The target is a PilZ domain-containing protein from Acidobacteriota.

Target sequence: MIDFFGRPGEDASDRRSLARVAPASKVWAAVDNETRDEMLGMAEVSDFNGLGLALRGMPGDPVAAAGDRLWVTLIAEEGVIPLRATLVHVRREGVFGLKVDVPGETEQHFLLRLYEHASSRAFDRTRATD

Starting nanobody, numbered sequentially along the chain: QVQLQESGGGLVQAGGSLRLSCAKSGRGYREILMGWFRQAPGKEREFVAAISSSGGKTNYADSVKGRFTILRDKGMNTAYLQMNSLEPEDTAVYYCAAIALDLDGTTGKAFWGQGTQVTVSS

Modelled complex:
């Protein structure tokens, strides 16, 4: 069984992905592009899973390209956590796809709590009676 | 613990200007940026502007770019938001925020001011 962060077991043929979920409450991301020495601004987390984050609403036309190394500080009701991440893709209208680089225990615990909260919220909605 | 004290809000006519100030005090955290957010009635809080701890990097929401300027006093822990060419859509409570790490760099926290009202009349 692969854990929350998709760490493969000894059998590398196992492919797993967690469903992408929207955060239970608004989460901002402050993005600093370390590769280009450029503060890119604040965005909103649109969805995430283990190590994948999607951001929307980056202001302007940020100076960024796939492969850039980023400092990404998440700001949520659960707290604030700085993460190192790699930019996977940039789309128009300020949409970034990121992968969190090797999170430590604190970062892992934070992301797990965020995911559990979001997943519990989504589950409750599907059980609502009308 | 970090404390933020805001000032400078008020009522202004469209086209006018205001300068907001946010004084940061306290110890035990390493700030990585200060910023301004705003929340209009019935809307979610939104990002306005941010400035790095070094003061060398700034960024702005598209809606305020070219009209607002974030500044800080080097060495004084104060951030300013100069707001020019104000529009009625800028009416909101403006919150100062400091984003910081504990001294080990492993736990982060956002510190928020109490907010200051900006009202732009048409």

All structures and binding outcomes here are computed predictions, not measurements.

Problem. The binder changes leucine 33 to alanine in CDR1 and glycine 108 to glutamate in CDR3. Neither has known contacts, because the starting design cannot be placed reliably on the target. Where does this variant stand in predicted binding?

Solution. Behind the starting design, which remains the incumbent. The variant also lacks a reliable pose, so contacts cannot explain the loss or assign it to either mutation.

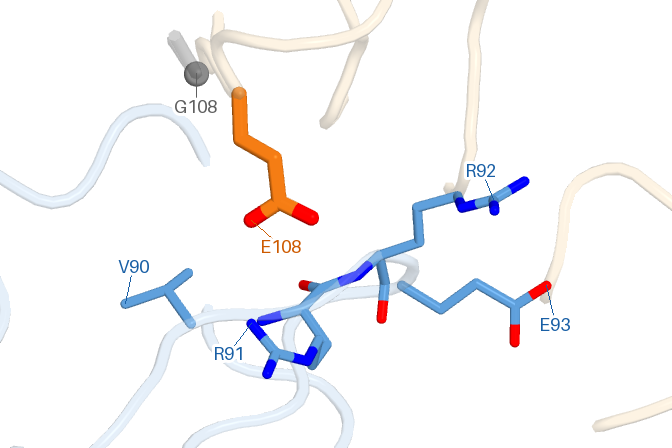
Glycine 108 to glutamate, with the old binder overlaid on the new pose, the old side chain gray, the new orange, and target Val90, Arg91, Arg92 and Glu93 blue. Only one of the repeated predictions is pictured each time, with dashes for its possible hydrogen bonds; a bond that most other predictions lack is treated as absent in the text.

Problem. In CDR3, still without defined contacts, the mutation is threonine 106 to aspartate. Is it positive, negative or null for predicted affinity?

Solution. Strongly positive, and the variant becomes the incumbent. A credible pose emerges, with binder Asp106 touching and hydrogen bonding to target Thr106. The carboxylate, a good hydrogen bond acceptor, may help settle the loop.

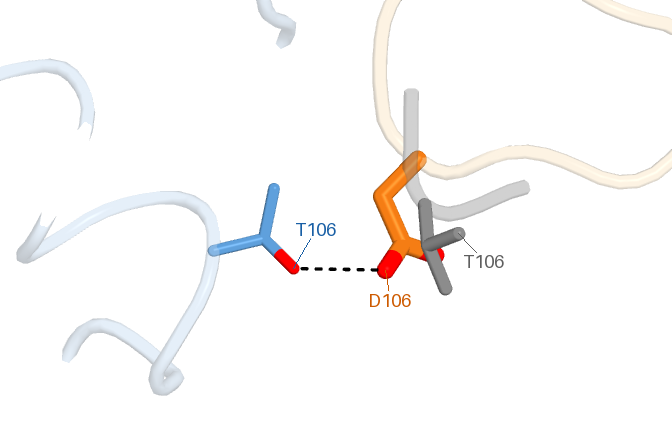
Binder threonine 106 to aspartate, beside target Thr106.

Problem. CDR3's Thr107 rests against target Ile81. Is any binding penalty expected from threonine 107 to tyrosine?

Solution. Yes, a large one. The binder no longer docks convincingly, perhaps because the ring cannot fit where the compact threonine sits.

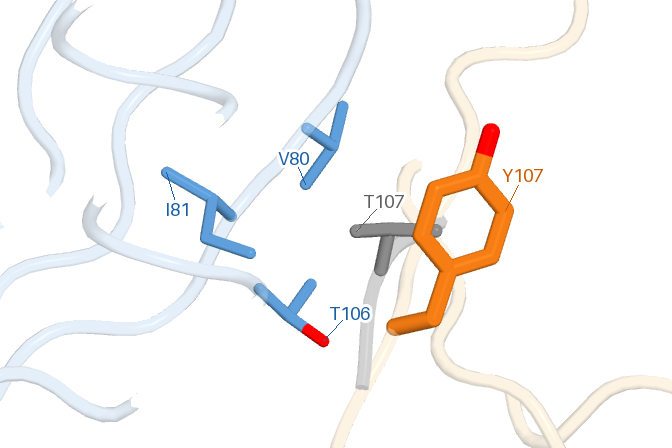
Threonine 107 to tyrosine, with target Val80, Ile81 and Thr106.

Problem. In CDR3, Ile99 contacts target Ile75 and Val80, while Gly108 shares a backbone hydrogen bond with that valine. Is a variant changing isoleucine 99 to leucine and glycine 108 to phenylalanine preferred over the incumbent?

Solution. No, the incumbent is predicted to bind far better. The variant's placement is uncertain. Altered branching could spoil the packing, or the ring could obstruct backbone pairing, but the effects are not separated.

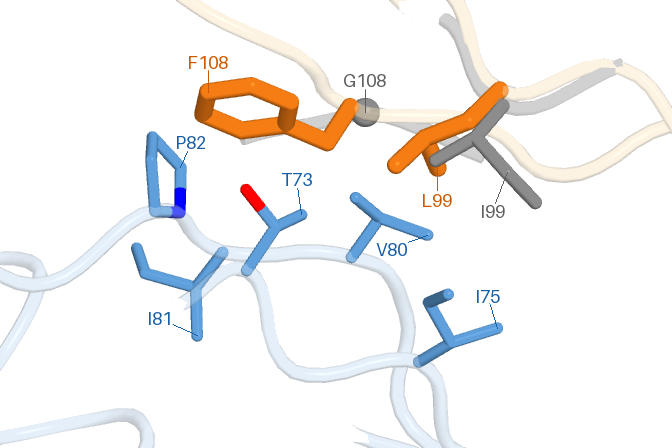
Isoleucine 99 to leucine and glycine 108 to phenylalanine, overlaid on the earlier pose, with target Thr73, Ile75, Val80, Ile81 and Pro82.

Problem. CDR1's Ile32 leans on target Thr73. How should isoleucine 32 to threonine rank against the incumbent in modelled binding?

Solution. Far below it. Thr32 holds no lasting contact, and a new hydrogen bond from binder Lys57 to the backbone of target Asp37 does not compensate. The position probably needs isoleucine's longer nonpolar reach.

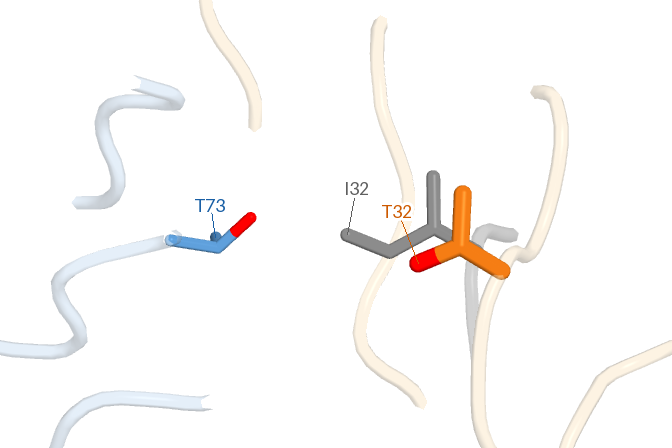
Isoleucine 32 to threonine, with target Thr73.

Problem. CDR2's Lys57 forms a salt bridge with target Asp37 and lies against target Met39. Where does lysine 57 to tyrosine stand in predicted binding?

Solution. Far behind the incumbent. Tyr57 contacts target Met39 and Gly41 but cannot form the salt bridge. The pose shifts, breaking the binder's Glu44 salt bridge to target Lys26, its Asn59 contact with target Gly41, and its Gly108 backbone bond to target Val80. Lost charge and added bulk may both contribute.

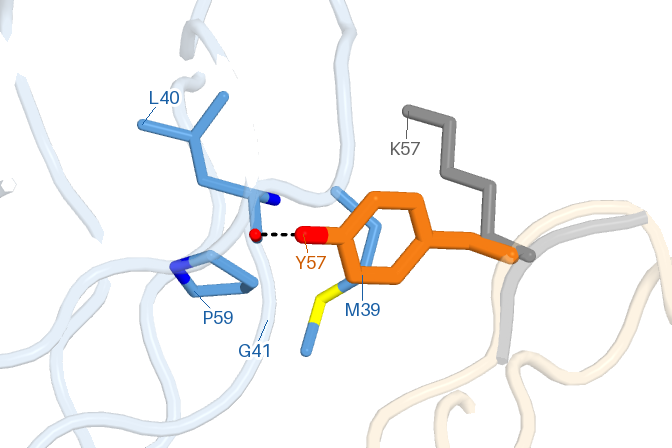
Lysine 57 to tyrosine, with the old binder overlaid on the new pose near target Met39, Leu40, Gly41 and Pro59.

Problem. CDR3's Ile99 meets target Ile75 and Val80. Is isoleucine 99 to valine positive, negative or null for computed affinity?

Solution. Strongly negative. Val99 touches the same residues, so the contacts alone do not explain this. Being one carbon smaller, it may fill the hydrophobic patch less snugly.

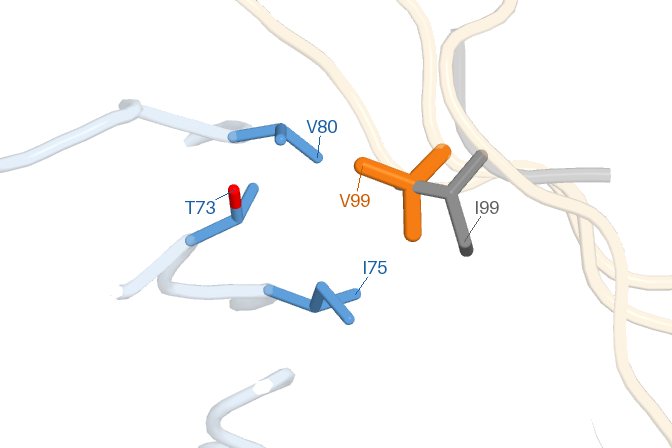
Isoleucine 99 to valine, with target Thr73, Ile75 and Val80.

Problem. CDR3's Asp106 touches and hydrogen bonds to target Thr106. Does aspartate 106 to leucine carry a predicted binding penalty?

Solution. Yes, a heavy one. Leu106 loses that partner and instead makes a backbone hydrogen bond to target Arg84. A purely nonpolar side chain seems poorly suited here.

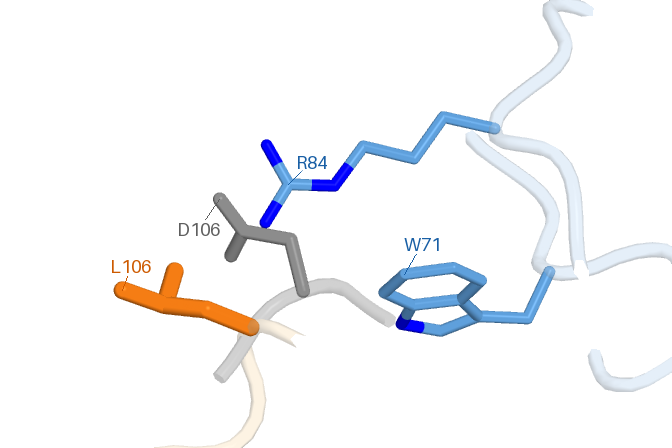
Aspartate 106 to leucine, with the old binder overlaid on the new pose near target Trp71 and Arg84.

Problem. A variant combines serine 53 to tryptophan in CDR2 with aspartate 106 to lysine in CDR3. The serine has no stable target contact, while the aspartate bonds to target Thr106. Is the variant preferred over the incumbent?

Solution. Yes, it is predicted to bind better, and both mutations carry forward. Trp53 also finds no stable partner, and Lys106 only grazes target Ile81, Pro82 and Thr106. These contacts do not explain the gain, and neither mutation can be credited alone. The aspartate's hydrogen bond appears dispensable in this combination.

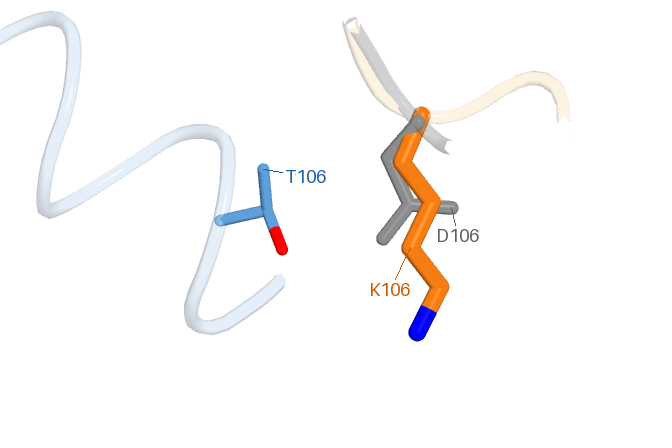
Binder aspartate 106 to lysine, beside target Thr106.

Problem. CDR2's Lys57 still pairs with target Asp37 and touches target Met39. How should lysine 57 to isoleucine rank in predicted binding?

Solution. Far below the new incumbent. Ile57 keeps the methionine contact but loses the salt bridge. Binder Asn59 trades a hydrogen bond to the backbone of target Leu40 for one to Met42, binder Phe37 leaves target Met42, and the two chains' Glu44 residues separate. Both uncharged replacements at 57 fare badly, suggesting that the positive charge matters.

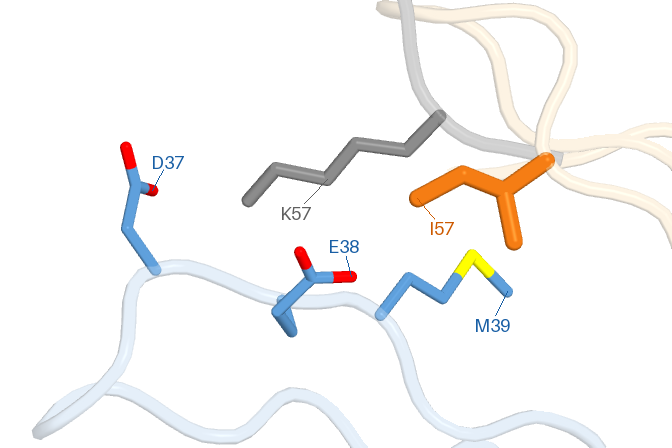
Lysine 57 to isoleucine, with target Asp37, Glu38 and Met39.

Problem. CDR2's Ala50 just brushes target Met39. Where does alanine 50 to proline stand in modelled binding?

Solution. Behind the incumbent. Pro50 sits against target Met39 and Met42, but binder Asn59 loses its packing against Met39. Proline's rigid ring and missing backbone NH may distort the binder enough to outweigh the added contact.

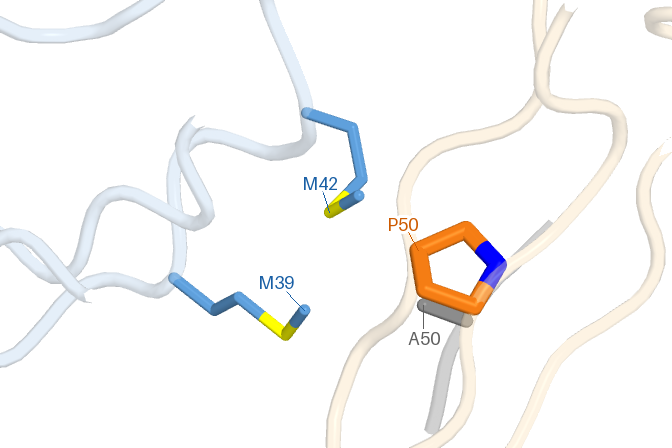
Alanine 50 to proline, with target Met39 and Met42.

Problem. CDR3's Gly108 pairs backbone to backbone with target Val80. Is glycine 108 to leucine positive, negative or null for predicted affinity?

Solution. Strongly negative, with no dependable pose remaining. Every variant replacing this glycine loses, and this one isolates the position. Backbone pairing probably depends on glycine's small size or flexibility.

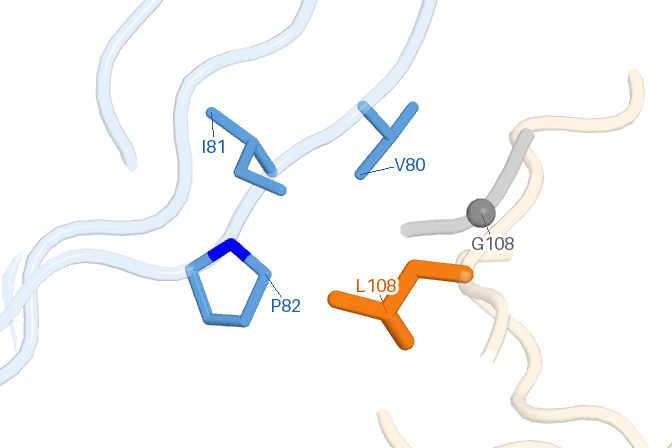
Glycine 108 to leucine, with target Val80, Ile81 and Pro82.

Problem. CDR3's Lys109 makes only glancing contact with target Val80. Is any binding penalty expected from lysine 109 to tyrosine?

Solution. Yes, a large one, and the pose becomes unreliable. So faint an original contact does not explain the loss. Either the added ring or the missing charge could be responsible.

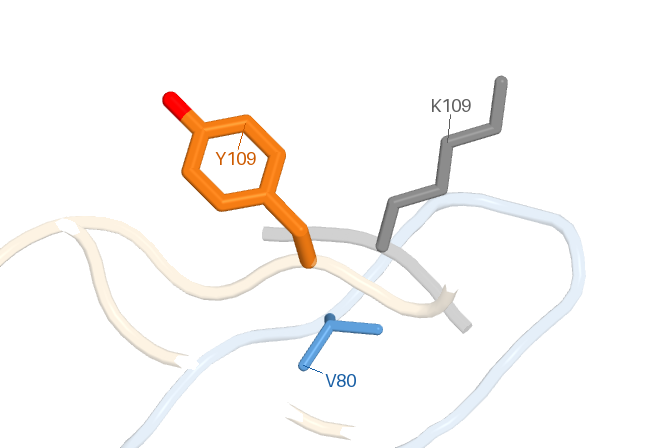
Lysine 109 to tyrosine, with target Val80.

Problem. The same binder residue, at the edge of target Val80, now undergoes the mutation lysine 109 to glycine. Is this variant preferred over the incumbent?

Solution. No, the incumbent is predicted to bind far better. Again no clear pose forms. Since removing the side chain also hurts, crowding cannot explain both results. Lysine may support the loop's shape or provide useful charge.

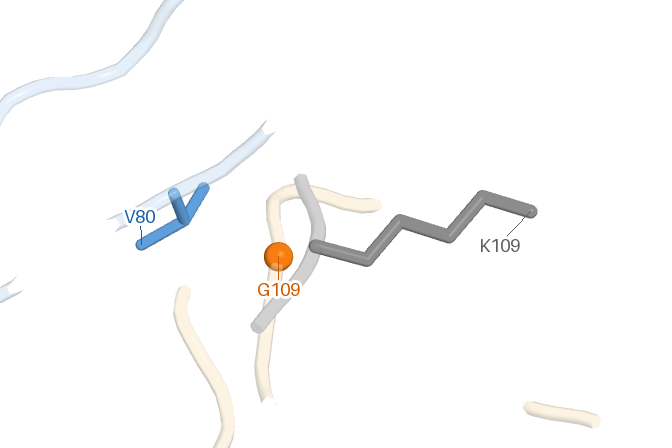
Lysine 109 to glycine, overlaid on the earlier pose, with target Val80.

Problem. CDR2's Asn59 hydrogen bonds to the target backbone at Met39 and Leu40, and lies against target Met39 and Gly41. How should asparagine 59 to isoleucine rank in predicted binding?

Solution. Above the incumbent, which it replaces. Ile59 gives up the hydrogen bonds but keeps the packing. Binder Leu33 now reaches target Met39 and binder Lys57 adds a salt bridge to target Asp32, although binder Phe37 leaves target Met42. A better nonpolar fit around Met39 and the extra charge pair plausibly outweigh the losses.

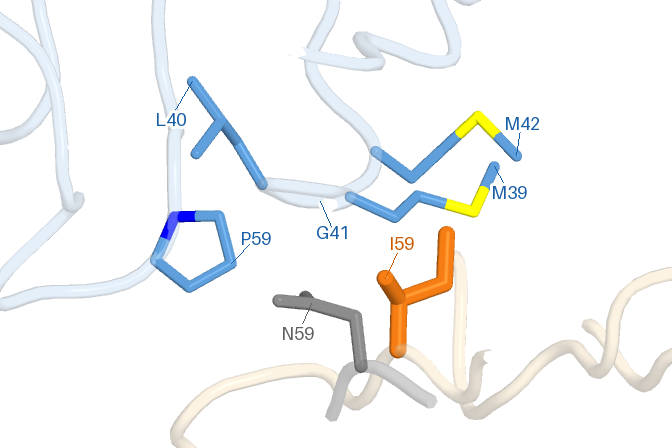
Asparagine 59 to isoleucine, with target Met39, Leu40, Gly41, Met42 and Pro59.

The best design differs from the start by serine 53 to tryptophan, asparagine 59 to isoleucine and threonine 106 to lysine. Its interface is confidently modelled, and it is predicted to bind far better than the start.

Final sequence: QVQLQESGGGLVQAGGSLRLSCAKSGRGYREILMGWFRQAPGKEREFVAAISWSGGKTIYADSVKGRFTILRDKGMNTAYLQMNSLEPEDTAVYYCAAIALDLDGKTGKAFWGQGTQVTVSS

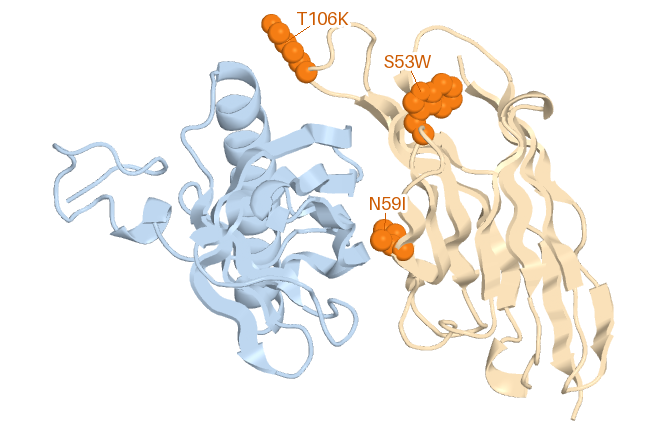
The final complex, with the target pale blue, the binder pale orange and side chains that differ from the start as orange spheres.

The predictions favor a binder that lays well-fitted nonpolar side chains across the target's strands: Ile32 on target Thr73, Ile99 on target Ile75 and Val80, and Leu33 and Ile59 around target Met39. They also favor positive charge at binder position 57, facing target Asp32 and Asp37. CDR3 does best with compact Thr107 against target Ile81, Gly108 paired with target Val80, and Lys109 retained. Binder position 106 carries a charge, of either sign, in every improved design.

Other modelled contacts remain untested by mutation. Binder Leu101 meets target Pro82, framework Phe37 and Phe47 meet target Trp28, framework Glu44 and Arg45 engage target Lys26, and framework Asp62 reaches target Pro59 and Gly60.

On the binder, the predictions argue against smaller side chains at 32 or 99, bulk at 107 or 108, proline at 50, leucine at 106, and uncharged replacements for the lysines at 57 and 109.